The target is an RNA polymerase sigma factor from Eubacteriales, possibly a single domain of the protein.

Target sequence: MSEEIENITYFSKTDLLHEIILDEEKNALWNALRKLSDKKREVILLQYFAGFDQRKIAAVLQITPENVRILSYRAKKELKKLLGGERKL

Starting minibinder sequence: SPLEGLSPEERALRLQLEPAKRSFVRVLLKSGEYYERTGEEPEGPTSREFARLARRAKRAADRGDQAAVDETAFEAAVAFQLLL

Computed backbone of the complex, before any changes:
């Protein structure tokens, strides 16, 4: 009984600390995403958060799959530069 | 103004995040339109949850309910660990 109550409280505290750490990481990533052009940012969001493949991204954004590949490559290169000065996870 | 009462750091952060927030909302709406148009049923719980939220956002936008669009976008950002 007491152990179960403490376990619930422990998970709650751990969740709050986890959210704080994730918030800092998400702010850094979000700040980097903000610096991308609109097209690059949209490709990254569709690719990594929506889980779309290149052909589906092309269909959604009404651009060619070749353009998706180019935008993805440039976006990843730019993100690596913007995030490379931050402490590693 | 929506910036009134915020510290300089908070104002800078909010202003810096607005374009990315708009892009996330736009992506969510375009994905919702895609799923409604194609009838595609994505595989896996993560893709199904994204599709559910995307369709909900699109339907809210179709009825002009911007508050529901924003709320749905916030829920999606939290679910996929994009703090806004």
């Amino acid at each position: 009984m007491s152990e179960e109550i403490e376990n619930i409280t422990y998970f709650s505290k751990t969740d709050l600390l986890h959210e704080i750490i994730l918030d800092e990481e998400k702010n850094a990533l979000w700040n980097a995403l903000r610096k991308l052009s609109d097209k690059k940012r949209e490709v990254i969001l569709l690719q990594y958060f929506a889980g779309f493949d290149q052909r589906k991204i092309a269909a959604v954004l009404q651009i060619t799959p070749e353009n998706v590949r180019i935008l993805s490559y440039r976006a990843k290169k730019e993100l690596k530069k913007l995030l490379g000065g931050e402490r590693k996870l | 103004s929506p910036l009134e009462g915020l510290s300089p750091e908070e104002r800078a952060l909010r202003l810096q995040l607005e374009p990315a927030k708009r892009s996330f909302v736009r992506v969510l709406l375009k994905s919702g339109e895609y799923y409604e148009r194609t009838g595609e049923e994505p595989e896996g719980p993560t893709s199904r949850e994204f599709a559910r939220l995307a369709r909900r956002a699109k339907r809210a936008a179709d009825r002009g309910d911007q508050a529901a669009v924003d709320e749905t976008a916030f829920e999606a950002a939290v679910a996929f660990q994009l703090l806004l």

All structures and binding outcomes described here are computational predictions, and none has been measured.

The first step, V27H in helix 1 of the binder, is expected to reduce affinity sharply. Val27 rests against Glu42, Leu45 and Leu46 of the target, whereas the histidine variant cannot be placed reliably. A bulkier, polar ring probably fits poorly against the two leucines. The starting design remains the parent sequence, the design on which the next substitution is made.

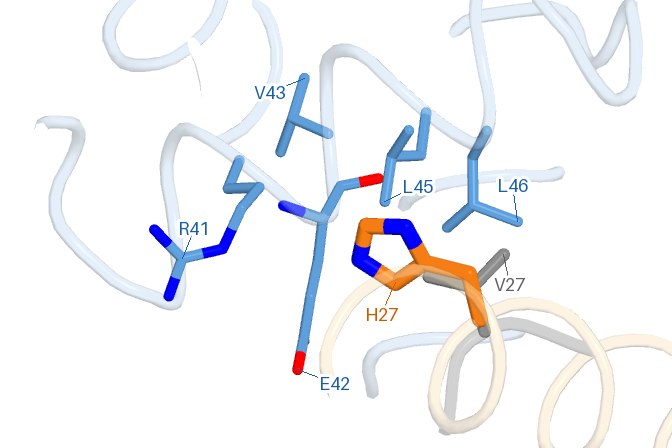
V27H overlaid on the parent pose near target Glu42, Leu45 and Leu46, with the old side chain gray, the new one orange and target residues blue. Here and below, any dashes link polar atoms that lie close in one sampled model; the description keeps to bonds found in a majority of the models.

P19H, also in helix 1, is expected to reduce affinity and is not kept. Pro19 only grazes target Arg41, and the variant has no dependable binding mode. So faint a contact does little to explain the loss.

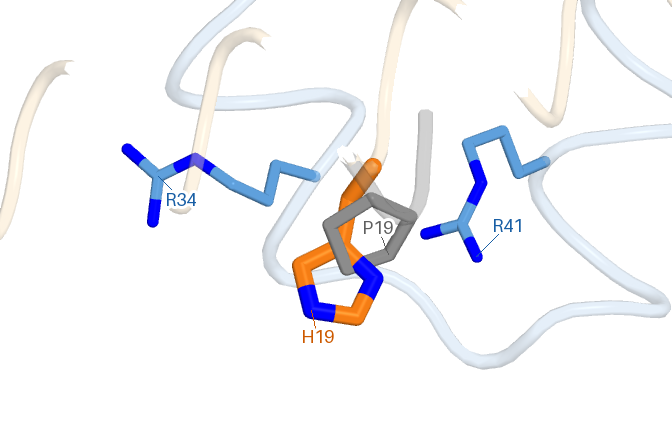
P19H overlaid on the parent pose, with target Arg34 and Arg41.

Q16L, in the same helix, is expected to enhance affinity greatly. Gln16 lies against target Arg34, but Leu16 meets target Trp30 and also forms a backbone hydrogen bond with it. The pose shifts, bringing binder Glu9, Glu10 and Phe24 against target Ile21, Leu17 and Phe49, respectively. Leucine plausibly suits the broad indole surface better than a polar amide does, and the added contacts may share in the gain. This variant becomes the parent sequence.

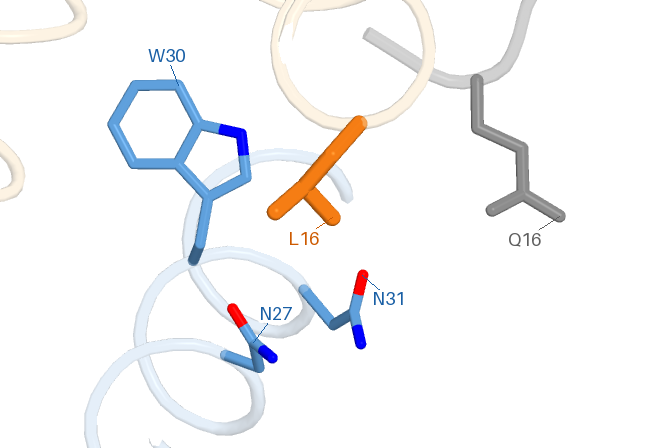
Q16L, with the previous binder overlaid on the new pose, near target Asn27, Trp30 and Asn31.

In helix 3, Q81D is expected to reduce affinity severely. Gln81 touches target Ile20 and hydrogen-bonds to target Asn27, while the aspartate variant yields no trustworthy complex. A short, charged side chain may be costly to shield from water beside the isoleucine. The substitution is discarded.

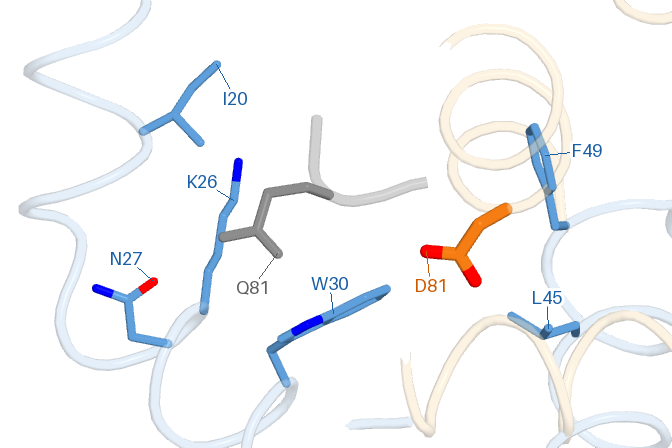
Q81D overlaid on the parent pose, with target Ile20, Lys26, Asn27 and Trp30 among the residues shown.

Q81M, at the same position, is expected to enhance affinity. Met81 gives up the hydrogen bond to target Asn27 but keeps Ile20, reaches Lys26 and Trp30, and makes a backbone hydrogen bond to Lys26. Binder Leu13 gains target Leu17, while binder Phe80 loses target Trp30. Taken with the aspartate result, this suggests that the site rewards nonpolar reach more than polarity. Met81 joins Leu16 in the parent sequence.

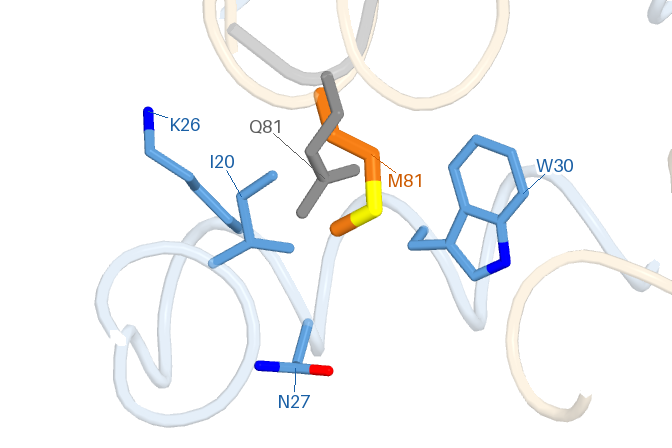
Q81M with target Ile20, Lys26, Asn27 and Trp30.

Predicted affinity is essentially unchanged by E10D in helix 1. Glu10 forms a salt bridge with target Lys13 and leans on Leu17, and the shorter aspartate maintains neither contact. The hydrogen bond from binder Glu9 to target His18 also goes, as does the packing of binder Met81 against target Lys26. These contacts appear individually dispensable, and the parent sequence stands.

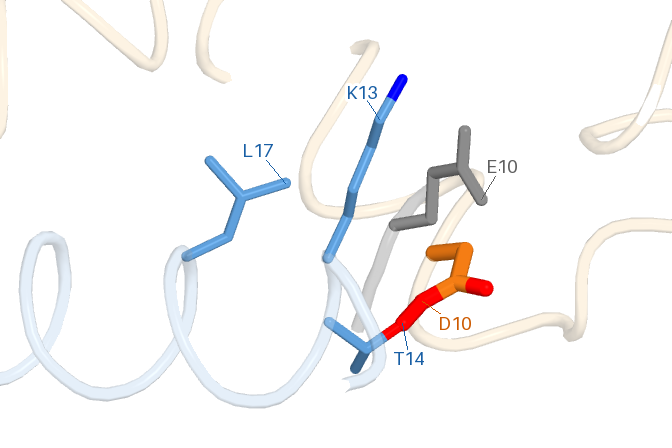
E10D with target Lys13, Thr14 and Leu17.

P2N, in the binder's N-terminal loop, is expected to have little effect and is not adopted. Neither proline nor asparagine here engages the target consistently. Binder Pro19 loses a contact with target Arg34, without evident cost.

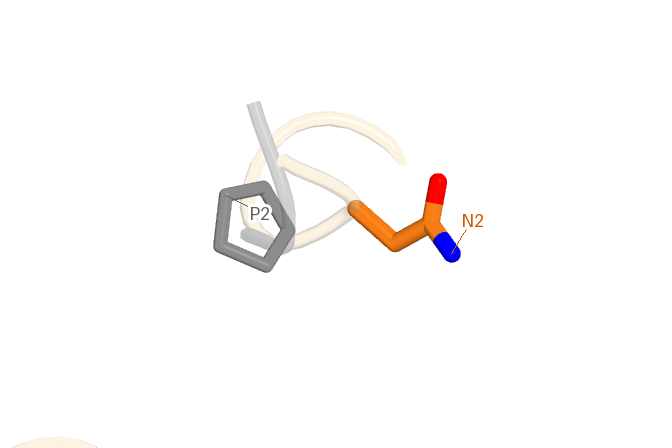
P2N, with no target residue near enough to be shown.

At the binder's C terminus, L84F is expected to leave affinity about the same. Leu84 touches target Leu29. Phe84 keeps that contact and adds target Leu89 and a backbone hydrogen bond to target Lys26, but binder Phe24 loses target Phe49. The gains and the loss may offset each other, and Leu84 is retained.

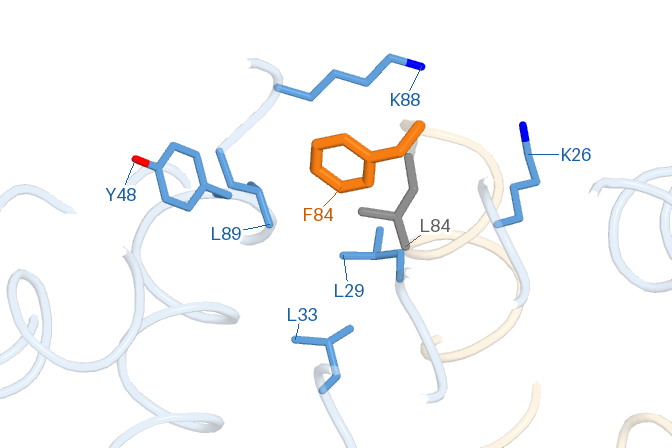
L84F with target Lys26, Leu29 and Leu89 among the residues shown.

A large reduction in affinity is expected from F24K in helix 1. Phe24 spans a hydrophobic patch formed by target Trp30, Leu45 and Phe49, of which Lys24 reaches only Trp30. New contacts from binder Ser23, Lys30 and Ala76 to target Glu42, Val60 and Phe49, respectively, do not compensate. The likely cause is the exchange of a ring for a charged chain on a nonpolar surface. Phe24 stays.

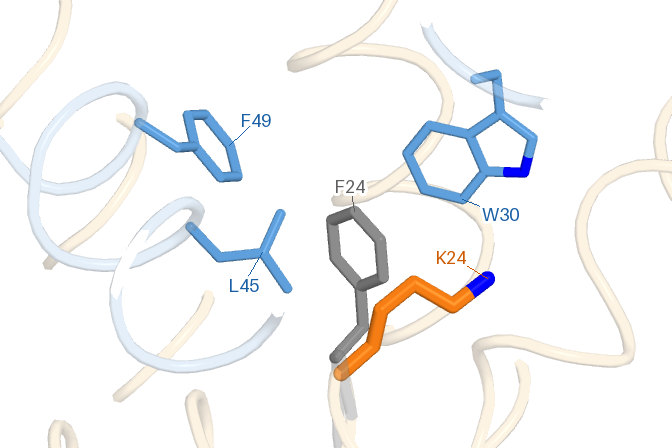
F24K with target Trp30, Leu45 and Phe49.

S47G, in helix 2, is predicted to be roughly neutral. Ser47 hydrogen-bonds to the backbone of target Ala50, whereas glycine, having no hydroxyl, merely brushes target Phe49 and Ala50. Elsewhere, binder Leu82 gains a backbone hydrogen bond to target Lys26, and binder Pro19 leaves target Arg34. The serine's bond does not seem essential, but the step offers no advantage and is not kept.

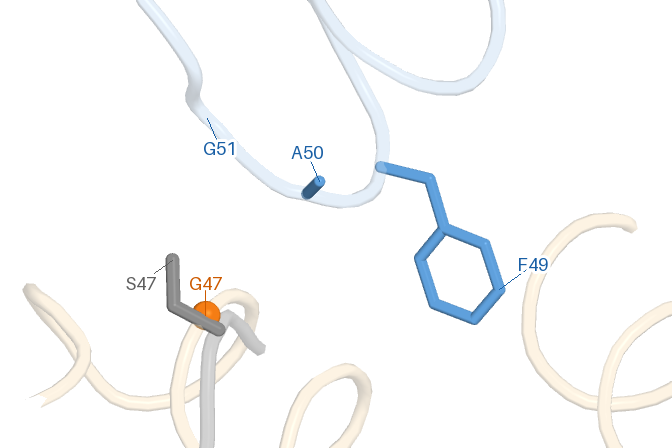
S47G with target Phe49, Ala50 and Gly51.

No appreciable change in affinity is expected from Y34F in helix 1. Both rings lie against target Lys56 and Val60. Phenylalanine also meets target Phe52, while binder Ala79 loses target Phe49. The ring, rather than the hydroxyl, appears to provide the contact here. The parent sequence keeps Tyr34.

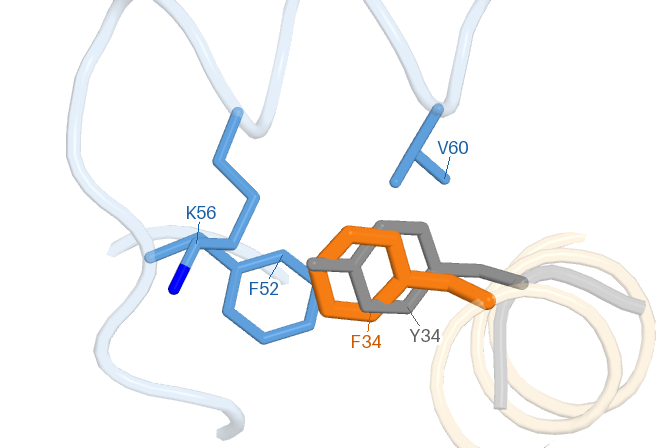
Y34F with target Phe52, Lys56 and Val60.

S23P is expected to reduce affinity. Ser23, in helix 1, both touches and hydrogen-bonds to target Arg41, and proline preserves only the touch. The lost bond is a plausible cause, although proline also lacks the backbone NH that a helix normally uses, and the two effects cannot be separated. The substitution is not carried forward.

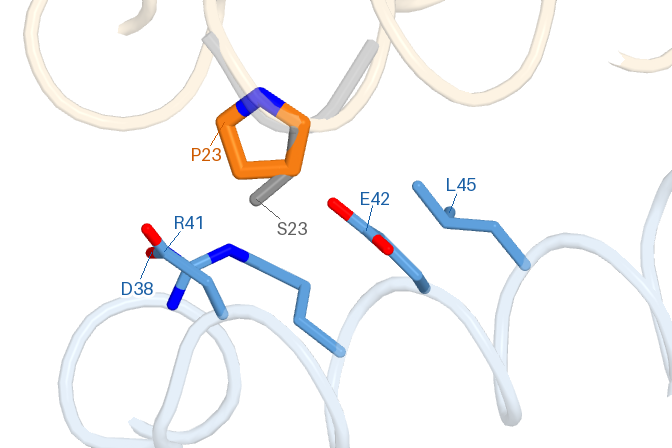
S23P with target Asp38, Arg41, Glu42 and Leu45.

With V27I, expected affinity hardly moves. Isoleucine meets the same target residues as valine: Glu42, Leu45 and Leu46. Binder Lys30 and Ala76 gain target Val60 and Phe49, respectively, and binder Pro19 loses target Arg34. Given the histidine result, the site seems to accept modest extra bulk when it is aliphatic. Val27 remains in the parent sequence.

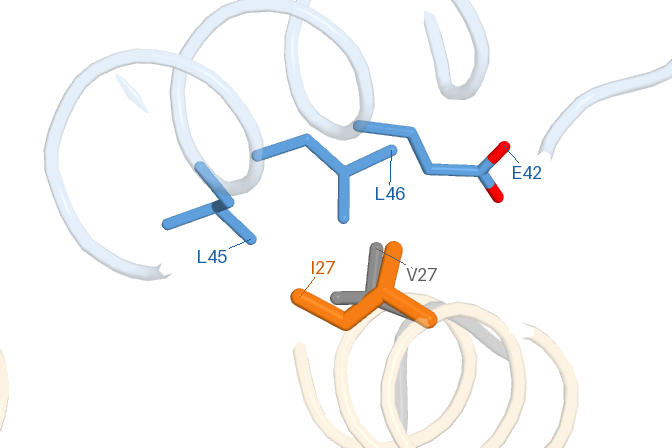
V27I with target Glu42, Leu45 and Leu46.

E9R, near the start of helix 1, is expected to leave affinity largely unaltered despite reversing the charge. Arg9 lacks the glutamate's hydrogen bond to target His18 but still lies along His18 and Ile21. The hydrocarbon portion common to both side chains may be all this position needs. Glu9 is kept.

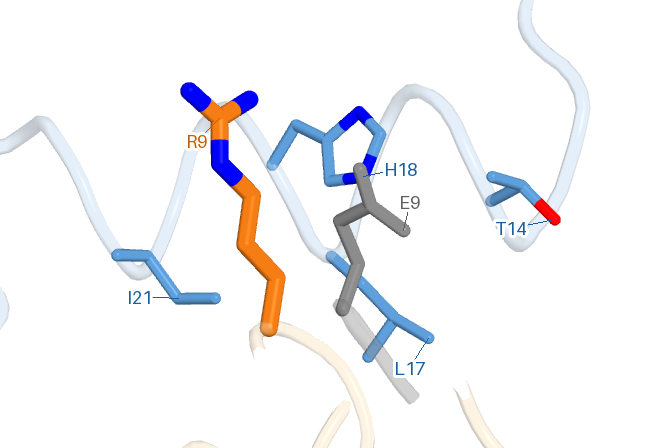
E9R with target Thr14, Leu17, His18 and Ile21.

F24P is expected to reduce affinity and is set aside. Pro24 retains target Leu45 but not Trp30 or Phe49. Binder Ala77 and Phe80 move against target Trp30, while binder Glu9 loses its hydrogen bond to target His18 and binder Glu10 loses target Leu17. Proline probably covers too little of the patch and may strain helix 1. Its nonpolar character could explain why the predicted loss is smaller than with lysine.

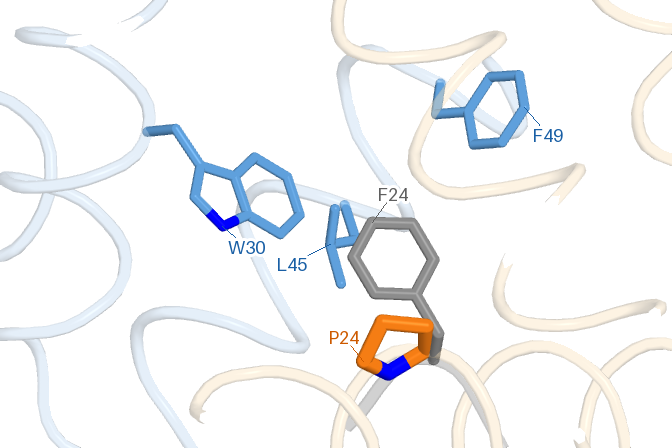
F24P with target Trp30, Leu45 and Phe49.

F24Y is expected to bind about as well as the parent sequence. Tyr24 keeps target Leu45 and exchanges Trp30 and Phe49 for Arg41. Binder Leu13 gains target Trp30, but binder Ala20 loses it, and binder Leu16 loses its backbone hydrogen bond to that residue. Contact with target Arg34 passes from binder Pro19 to Leu16, and binder Arg14 approaches the like charge of target Lys13. Across the variants at position 24, an aromatic ring against target Leu45 seems to matter more than the exact set of neighbours. Phe24 is retained.

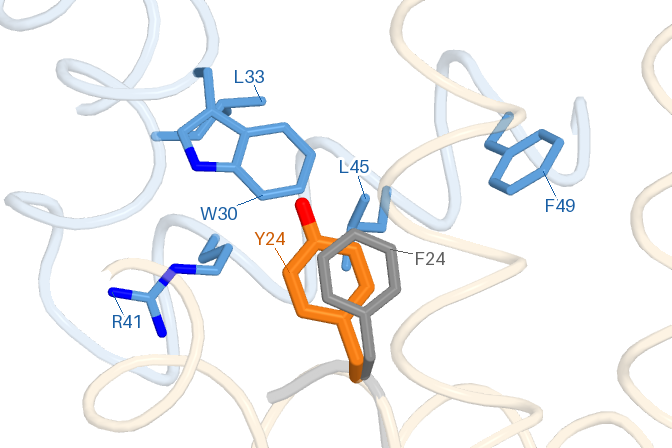
F24Y with target Trp30, Leu33, Arg41, Leu45 and Phe49.

The best design overall carries Q16L and Q81M. Its interface is modelled with confidence, and its affinity is expected to be greatly enhanced over that of the starting design.

Final sequence: SPLEGLSPEERALRLLLEPAKRSFVRVLLKSGEYYERTGEEPEGPTSREFARLARRAKRAADRGDQAAVDETAFEAAVAFMLLL

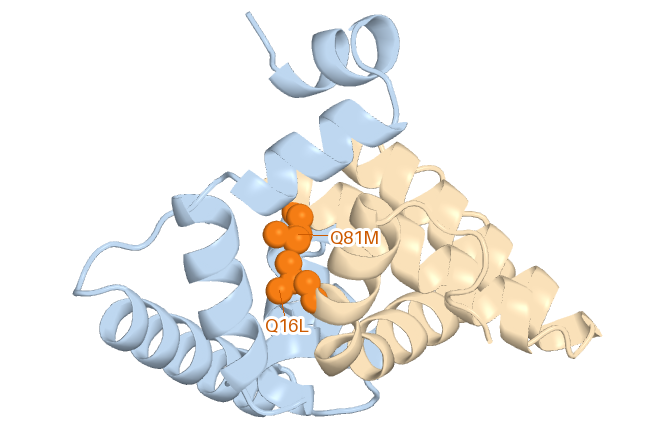
The final complex, with the target pale blue, the binder pale orange and the side chains that differ from the start shown as orange spheres.

The predictions favor a binder that covers the target's hydrophobic surface around Trp30, Ile20, Leu45, Leu46 and Phe49. Leucine at binder position 16 and methionine at 81 both reach target Trp30, and both are preferred to glutamine. Position 24 does best with an aromatic ring, phenylalanine or tyrosine, and position 27 with valine or isoleucine. Serine is favored at 23, where it hydrogen-bonds to target Arg41. Binder positions 2, 9, 10, 34, 47 and 84 tolerate the substitutions tried without a predicted gain. The predictions argue most strongly against charged or polar residues on the hydrophobic surface, namely lysine at 24, histidine at 27 and aspartate at 81. They also disfavor introducing proline at 23 or 24 and replacing the existing Pro19 with histidine.